Scientist: The target is a DUF2470 domain-containing protein from an unclassified Picosynechococcus, possibly just one domain of it: MSEIITSAVSDRICNHMNKDHGDAVLLYAKHFGQCHRAEAAKMLSLDETGMALEVTDTTGTEAVRIPFPKTLANAKEAHTVLVEMMQAAQGNPT

The starting binder is an antibody Fv, numbered sequentially along each chain: VH: QITLKESGPTLVKPTQTLTLTCTVSGFSLTKNAVHWIRQPPGKALEWLGVILPNDKKFYNAAFMSRLTITKDNSKNQVVLTMNNMDPVDTATYYCARASREPFVLDYWGQGTLVTVSS VL: DIQMTQSPSSLSASVGDRVTITCKASQDIYKFLAWYQQKPGKAPKLLIYDASNRFTGVPDRFSGSGYGTDFTFTISSLQPEDIATYFCQQYTRVPYTFGQGTKLEIK

The predicted pose of the binder on its target:
């Protein structure tokens, strides 16, 4: 079984997403967070119910909560859901 | 009471670096963003970039390689630096305040005409 | 970059006429559109923000409408002091592009 989403697991996932998938994090903010004017976004944390983003536009920075479409069972499921959400935001059905 | 004023050289030679200073009064740079916009004679306005209260910056990609915006909160100054000036960069340069929310360029400086020629 | 196409490029109307200017975005900008008035030798002045909200001190004859890609600016009864060039601007995505302007003259 994959590990549960502890704070250490959350930090690891956020660091990976921010370093390697910054465009996806921004897309989550714009599409699911309705942050239509967002220019940048950073993933601050996630848990089994969603993720917290720091969203920046030309007026400032704010925290935004993005719920997952379902409650996650483990860290492996977070990866799957994050990929599915990215595809949905790009207009691709999952 | 809210004012912005652009100052700097009005004549620059090709390849030189332009430095313009926007001096603000009646509001704090720790609470308000300042934008730079230019207008070539007889042409549309062009948005250049913005500096936020937390010093975060956004630039128009067309100018990003040669454009820098900085500020000094204690001096109430925002500085535009543009390298490698060309005659096509001849324009009136404006700084403007953005109101916090929604985005609104509500107060503009009077502008300064910068001519780039030999 | 989001292109803003403004029409007409120039317009001549009589005092008291209803004037309409349009602005079309190359992609969805939601409500994030402003209208500015610029008189010769002066900086632009904000009239309308978020497509339809009149800025403080702006006369009631100025209005805006639209959402998405198609926007309209209206002067309900043209006054002599309304001679100016009018610009739209999107602020959905950097760079915050402007329309080319509409020069308004009185007949």
């Amino acid at each position: 079984m994959s590990e549960i989403i502890t704070s250490a697991v959350s930090d690891r996932i956020c660091n990976h997403m921010n370093k390697d998938h910054g465009d996806a994090v921004l897309l989550y903010a714009k599409h699911f967070g309705q942050c239509h004017r967002a220019e940048a976004a950073k993933m601050l944390s996630l848990d089994e119910t969603g993720m917290a983003l720091e969203v920046t536009d030309t007026t400032g920075t704010e925290a935004v909560r993005i719920p997952f479409p379902k409650t996650l069972a483990n860290a492996k499921e977070a990866h799957t859901v994050l990929v599915e959400m990215m595809q949905a935001a790009q207009g691709n059905p999952t | 009471q809210i004012t912005l004023k652009e100052s700097g050289p009005t004549l620059v030679k090709p390849t030189q670096t332009l430095t313009l200073t926007c001096t603000v009064s009646g509001f704090s740079l720790t609470k308000n963003a300042v934008h730079w916009i230019r207008q070539p004679p007889g042409k549309a306005l062009e948005w250049l970039g913005v500096i936020l209260p937390n010093d975060k910056k956004f630039y128009n990609a067309a100018f990003m390689s040669r454009l820098t915006i900085t500020k000094d909160n204690s001096k109430n100054q925002v500085v535009l630096t543009m390298n490698n000036m060309d005659p096509v960069d001849t324009a009136t340069y404006y700084c403007a305040r953005a109101s916090r929310e929604p985005f609104v360029l509500d107060y503009w400086g009077q502008g300064t005409l910068v001519t780039v020629s030999s | 970059d989001i292109q803003m196409t403004q029409s007409p490029s120039s317009l001549s109307a009589s005092v008291g006429d209803r004037v309409t200017i349009t602005c079309k975005a190359s992609q969805d900008i939601y409500k994030f559109l402003a209208w500015y008035q610029q008189k010769p030798g002066k900086a632009p002045k904000l009239l309308i923000y978020d497509a339809s909200n009149r800025f403080t001190g702006v006369p009631d004859r100025f209005s805006g409408s639209g959402y998405g890609t198609d926007f309209t600016f209206t002067i309900s009864s043209l006054q002599p002091e309304d001679i100016a060039t009018y610009f739209c601007q999107q602020y959905t995505r950097v760079p915050y592009t402007f329309g080319q302007g509409t020069k308004l003259e009185i007949k």

Where is the site?

Colleague: It spans target His36, Arg37, Glu39 and Ala40, plus Thr56 to Glu62, where Thr58 and Thr59 form a loop between strands. All structures and binding effects here come from computation, not measurement. Antibody residues get a chain label; unlabelled ones are the target's.

Scientist: Heavy-chain Ala98, in CDR-H3, has no lasting target contact. Would predicted binding be better or worse after p.Ala98Ile?

Colleague: Far better, and this becomes the baseline. Isoleucine rests against Thr59, while heavy-chain Ala33 and His35 gain contacts with Thr59 and Thr58. The larger hydrophobic side chain probably fills a gap beside the loop.

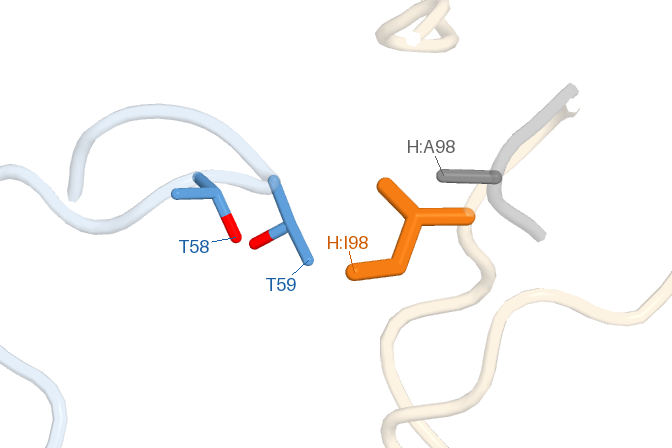
Heavy-chain p.Ala98Ile near Thr58 and Thr59, with the old side chain gray, the new one orange and target residues blue. Dashes in these pictures mark polar contacts in a single prediction; only those that persist from model to model count as bonds in the text.

Scientist: Heavy-chain Ala33 touches Thr59, and heavy-chain Phe103 touches Arg37, Asp57 and Thr59. Is modelled binding better after p.Ala33Ser/p.Phe103Lys, or not?

Colleague: Better, yes, so both carry forward. Serine hydrogen-bonds to the Thr58 backbone, and lysine forms a salt bridge with Asp57. That pairing may outweigh repulsion from nearby Arg37, though neither swap is isolated.

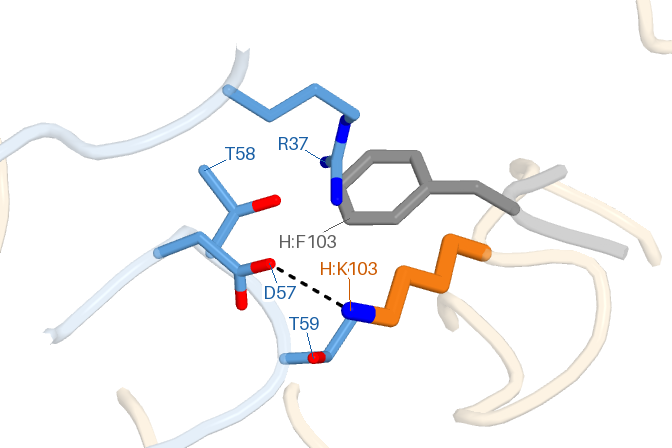
Heavy-chain p.Phe103Lys with target Arg37, Asp57, Thr58 and Thr59.

Scientist: Light-chain Val94, in CDR-L3, meets Glu39 through packing and a backbone hydrogen bond. Is p.Val94Thr expected to outperform the baseline?

Colleague: No, they perform alike, so valine stays. Threonine adds a hydrogen bond to Glu39, perhaps merely replacing one with water.

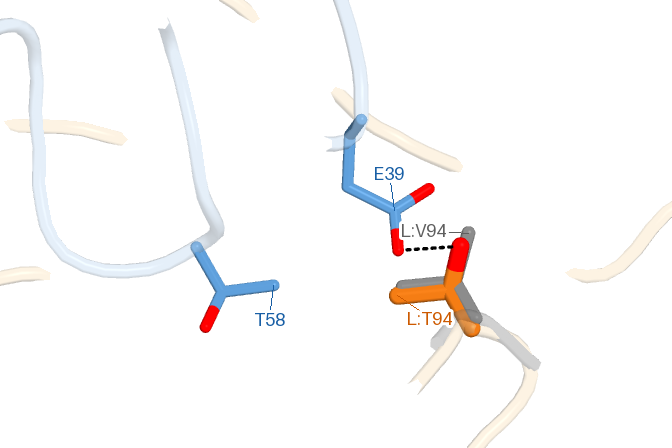
Light-chain p.Val94Thr with target Glu39 and Thr58.

Scientist: Heavy-chain Leu52, in CDR-H2, touches Thr58 and Gly60. Light-chain Tyr30, in CDR-L1, hydrogen-bonds to His36 and the target's Thr94 backbone. Does heavy-chain p.Leu52Thr/light-chain p.Tyr30Ser favour predicted binding or disfavour it?

Colleague: Disfavours it. Threonine keeps leucine's contacts, but serine loses tyrosine's, and light-chain Tyr91 and Tyr96 lose hydrogen bonds to Arg37. Serine may simply be too short.

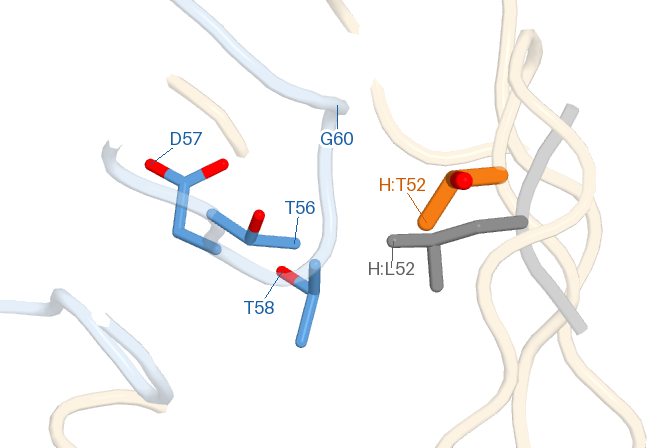
Heavy-chain p.Leu52Thr with target Thr58 and Gly60.

Scientist: Heavy-chain Pro53 grazes Thr59, while light-chain Tyr30 and Phe32 lie against His36 and Arg37 respectively. Would computed binding be better or worse after heavy-chain p.Pro53Ser with light-chain p.Tyr30Thr/p.Phe32Tyr?

Colleague: Far worse, apparently. The new tyrosine still meets Arg37, but serine and threonine hold no steady contact, and the same Arg37 hydrogen bonds disappear. Losing the ring against His36 may again contribute.

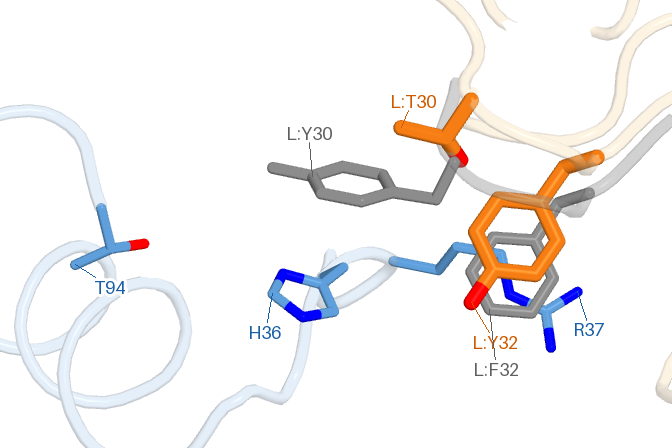
Light-chain p.Tyr30Thr/p.Phe32Tyr with target His36, Arg37 and Thr94.

Scientist: Take light-chain Phe32 alone, against Arg37. Is predicted binding better after p.Phe32His?

Colleague: Not better; about unchanged, so phenylalanine stays. Histidine also lies against Arg37, suggesting either flat ring serves.

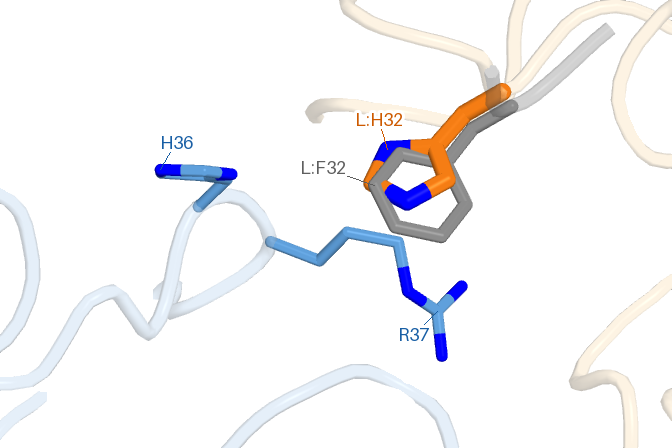
Light-chain p.Phe32His with target His36 and Arg37.

Scientist: Heavy-chain His35, in CDR-H1, touches Thr58, heavy-chain Arg100 has no steady partner, and light-chain Phe32 meets Arg37. Is heavy-chain p.His35Tyr/p.Arg100Tyr with light-chain p.Phe32Asp expected to outperform the baseline?

Colleague: No, it underperforms. Aspartate makes a salt bridge with Arg37, heavy-chain Tyr35 hydrogen-bonds to Thr58, and heavy-chain Tyr100 stays unengaged. But Arg37 loses its packing with heavy-chain Lys103 and its bonds to light-chain Tyr91 and Tyr96, so the rearrangement may cost more than it gains.

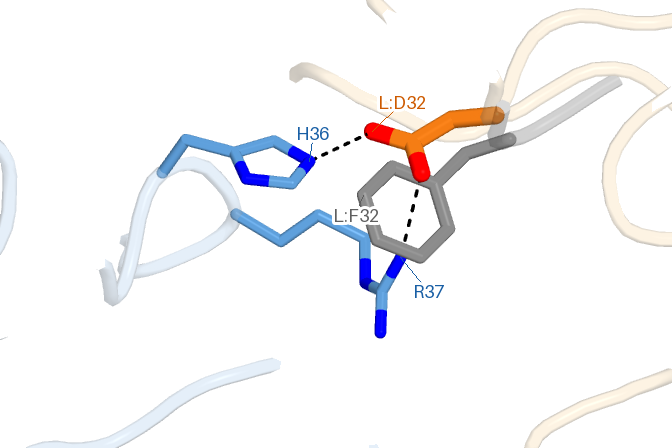
Light-chain p.Phe32Asp with target His36 and Arg37.

Scientist: Heavy-chain Leu52 touches Thr58 and Gly60, heavy-chain Arg100 is free, and light-chain Arg93 sits near the target's like-charged Lys30. Does heavy-chain p.Leu52Gln/p.Arg100Gln with light-chain p.Arg93His favour modelled binding?

Colleague: It strongly disfavours it. Heavy-chain Gln52 hydrogen-bonds to the Asp57 and Thr58 backbone, heavy-chain Gln100 brushes Thr59, and histidine bonds to Lys30, Glu39 and the His36 backbone. However, heavy-chain His35 and Lys56 lose their packing. Possibly the new polar contacts cannot repay that and the cost of shedding water.

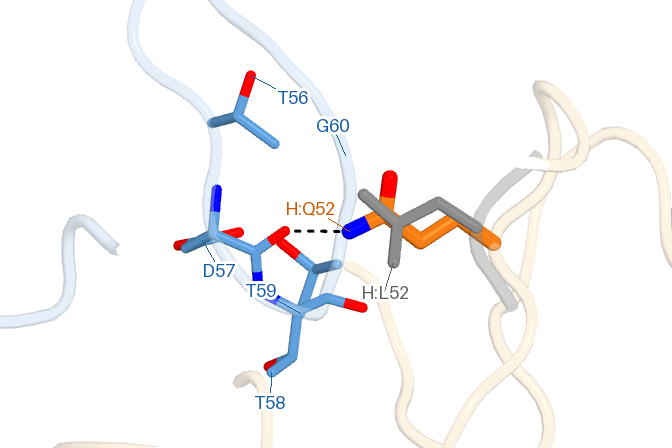
Heavy-chain p.Leu52Gln with target Thr56 through Gly60.

Scientist: Heavy-chain Lys56 rests on target Thr56, and heavy-chain Ser99 grazes Thr59. Would predicted binding be better or worse after p.Lys56Thr/p.Ser99His?

Colleague: Neither, it should be similar, and the baseline stands. Histidine still only grazes Thr59, while threonine gives up Thr56, suggesting that contact matters little.

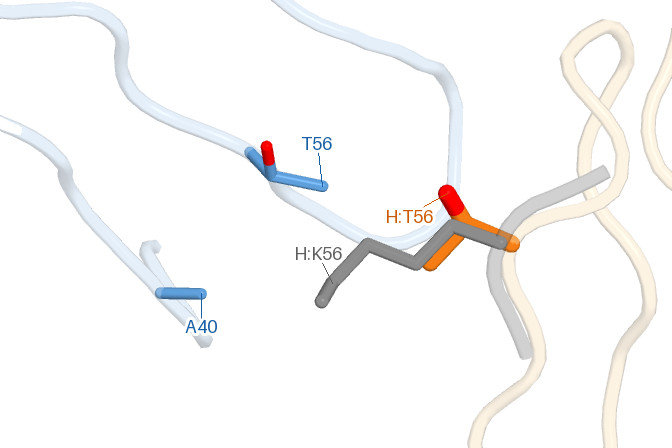
Heavy-chain p.Lys56Thr with target Ala40 and Thr56.

Scientist: Heavy-chain Lys103 pairs with Asp57, and the backbone of light-chain Tyr91 bonds to Arg37. Is computed binding better after heavy-chain p.Lys103Tyr/light-chain p.Tyr91Trp, or not?

Colleague: It's worse. Tryptophan keeps the backbone bond, and the new tyrosine hydrogen-bonds to Thr58, but the salt bridge is gone. That loss is a plausible cause, as is tryptophan's bulk.

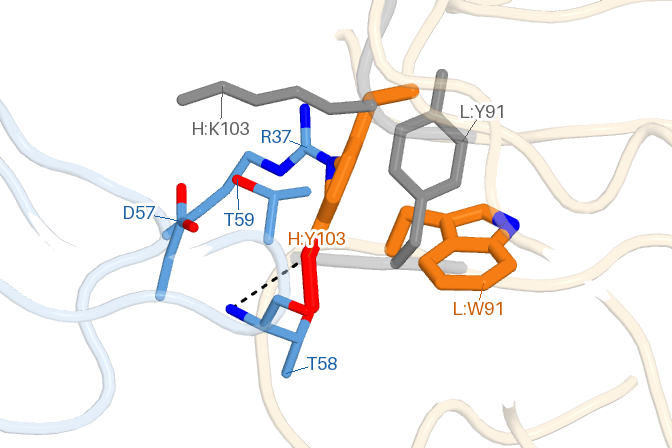
Heavy-chain p.Lys103Tyr/light-chain p.Tyr91Trp with target Arg37, Asp57, Thr58 and Thr59.

Scientist: Back to light-chain Val94, against Glu39. Is p.Val94Ile predicted to outperform the baseline?

Colleague: No, they perform alike, and valine remains. Isoleucine keeps the packing and the backbone bond, so its extra carbon seems to add little.

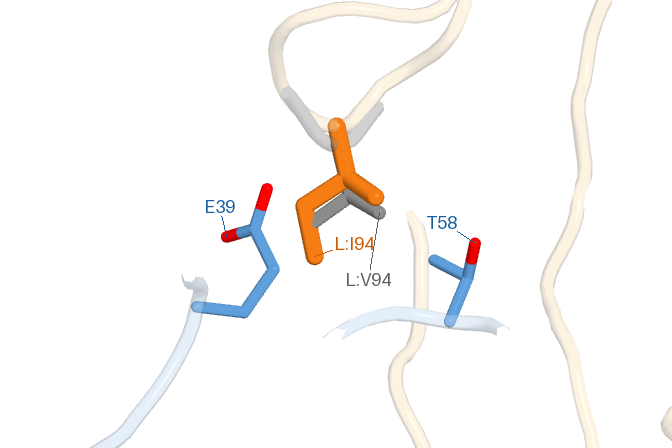
Light-chain p.Val94Ile with target Glu39 and Thr58.

Scientist: Heavy-chain Leu52 touches Thr58 and Gly60, heavy-chain Ile98 touches Thr59, and light-chain Tyr96 hydrogen-bonds to Arg37 and Thr58. Does heavy-chain p.Leu52His/p.Ile98Thr with light-chain p.Tyr96His favour predicted binding or disfavour it?

Colleague: Disfavours it greatly. The antibody cannot be placed reliably, so there are no new contacts to read. Making the loop's surroundings more polar may undermine its packing, but no single swap can be blamed.

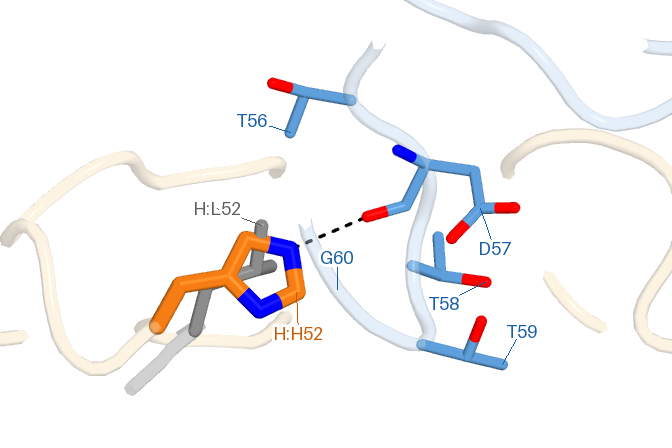
Heavy-chain p.Leu52His with target Thr56 through Gly60.

Scientist: Heavy-chain Ser33 bonds to the Thr58 backbone, heavy-chain Ser99 grazes Thr59, and light-chain Tyr91 holds Arg37 through its own backbone. Would modelled binding be better or worse after heavy-chain p.Ser33Ala/p.Ser99Lys with light-chain p.Tyr91Ala?

Colleague: Better, and all three join the baseline. Heavy-chain Ala33 meets Thr59 again, the new lysine only brushes it, and light-chain Ala91 keeps the backbone bond. Light-chain Tyr96 loses its bond to Arg37, but the charge of heavy-chain Lys103 no longer crowds that arginine. Reduced repulsion may help, though this round cannot assign credit.

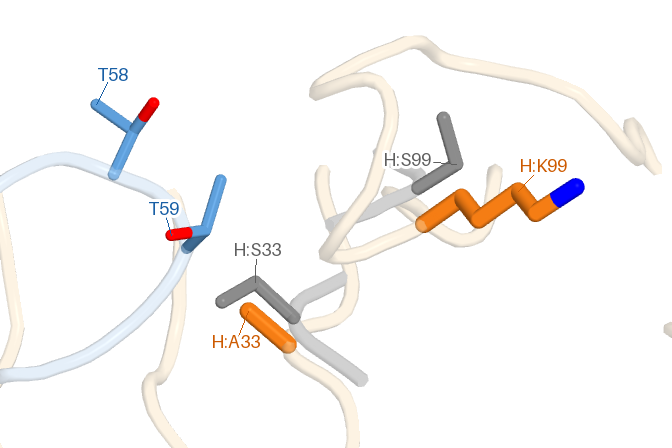
Heavy-chain p.Ser33Ala/p.Ser99Lys with target Thr58 and Thr59.

Scientist: Light-chain Val94 still contacts Glu39. On this baseline, is predicted binding better after p.Val94Ile?

Colleague: Not better; essentially unchanged, so it isn't kept. The same contacts persist, consistent with a backbone bond that tolerates similar side chains.

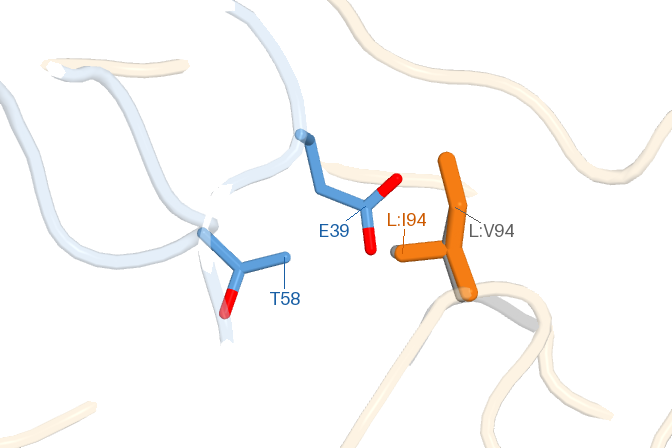
Light-chain p.Val94Ile with target Glu39 and Thr58.

Scientist: Heavy-chain Ala33, in CDR-H1, sits against Thr59. Is p.Ala33Val expected to outperform the baseline?

Colleague: No, it underperforms. Valine touches Thr59 too, so the contacts don't explain it. Perhaps the space is too tight for a branched side chain.

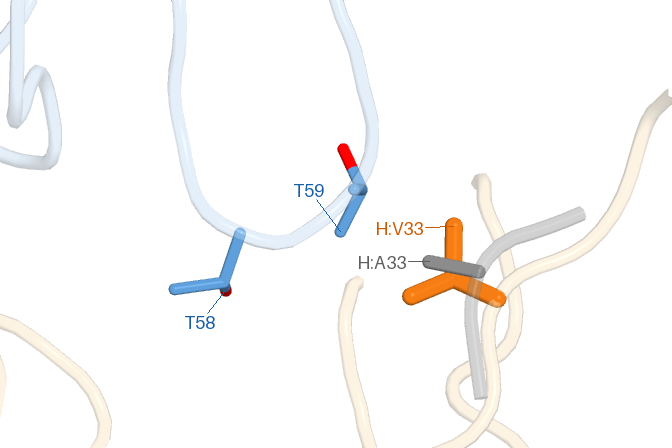
Heavy-chain p.Ala33Val with target Thr58 and Thr59.

Scientist: Heavy-chain Lys103 pairs with Asp57, light-chain Phe32 touches His36 and Arg37, and light-chain Val94 meets Glu39. Does heavy-chain p.Lys103His with light-chain p.Phe32Tyr/p.Val94Thr favour computed binding?

Colleague: It disfavours it. Histidine hydrogen-bonds to Arg37 and Thr58 but lacks the salt bridge, tyrosine loses His36, and threonine adds a Glu39 bond. Since the threonine swap is neutral alone in an earlier round, the other two are likelier causes.

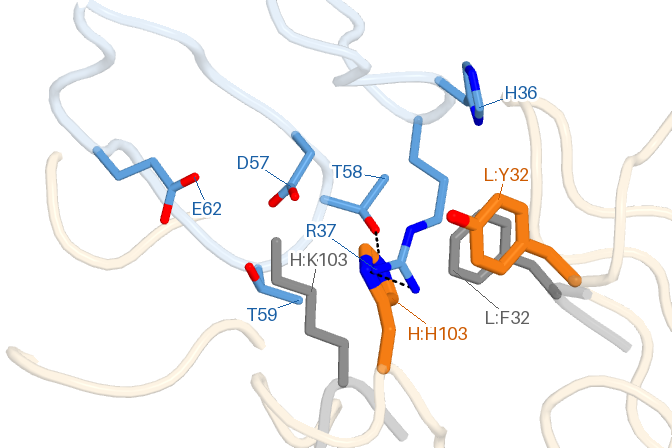
Heavy-chain p.Lys103His/light-chain p.Phe32Tyr with target His36, Arg37, Asp57 and Thr58.

Scientist: Which design comes out best overall?

Colleague: The one with heavy-chain p.Ala98Ile/p.Ser99Lys/p.Phe103Lys and light-chain p.Tyr91Ala. It is predicted to bind far better than the start, with a confidently modelled interface. Its sequence is: VH: QITLKESGPTLVKPTQTLTLTCTVSGFSLTKNAVHWIRQPPGKALEWLGVILPNDKKFYNAAFMSRLTITKDNSKNQVVLTMNNMDPVDTATYYCARIKREPKVLDYWGQGTLVTVSS VL: DIQMTQSPSSLSASVGDRVTITCKASQDIYKFLAWYQQKPGKAPKLLIYDASNRFTGVPDRFSGSGYGTDFTFTISSLQPEDIATYFCQQATRVPYTFGQGTKLEIK

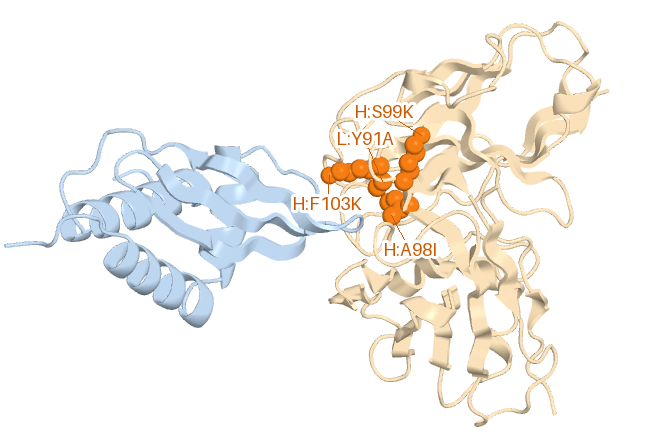
The final complex, with the target pale blue, the binder pale orange and side chains that differ from the start as orange spheres.

Scientist: So what does this target want from a binder?

Colleague: The predictions favour close packing around Thr58 and Thr59. Hydrophobic heavy-chain Ile98 has the clearest support, meeting Thr59 alongside small heavy-chain Ala33, while heavy-chain His35, Val50 and Leu52 and light-chain Tyr96 surround Thr58. On evidence from combined swaps, they also favour positive heavy-chain Lys103 opposite Asp57 and aromatic light-chain Tyr30 against His36. Phenylalanine or histidine at light-chain 32 suits Arg37.

Light-chain 91 and 94 hold Arg37 and Glu39 through the backbone, so alanine suffices at the first, and valine, isoleucine or threonine at the second. The predictions discourage valine at heavy-chain 33, and combinations that make heavy-chain 52 polar, shorten light-chain 30, or trade the Asp57 salt bridge for extra hydrogen bonds.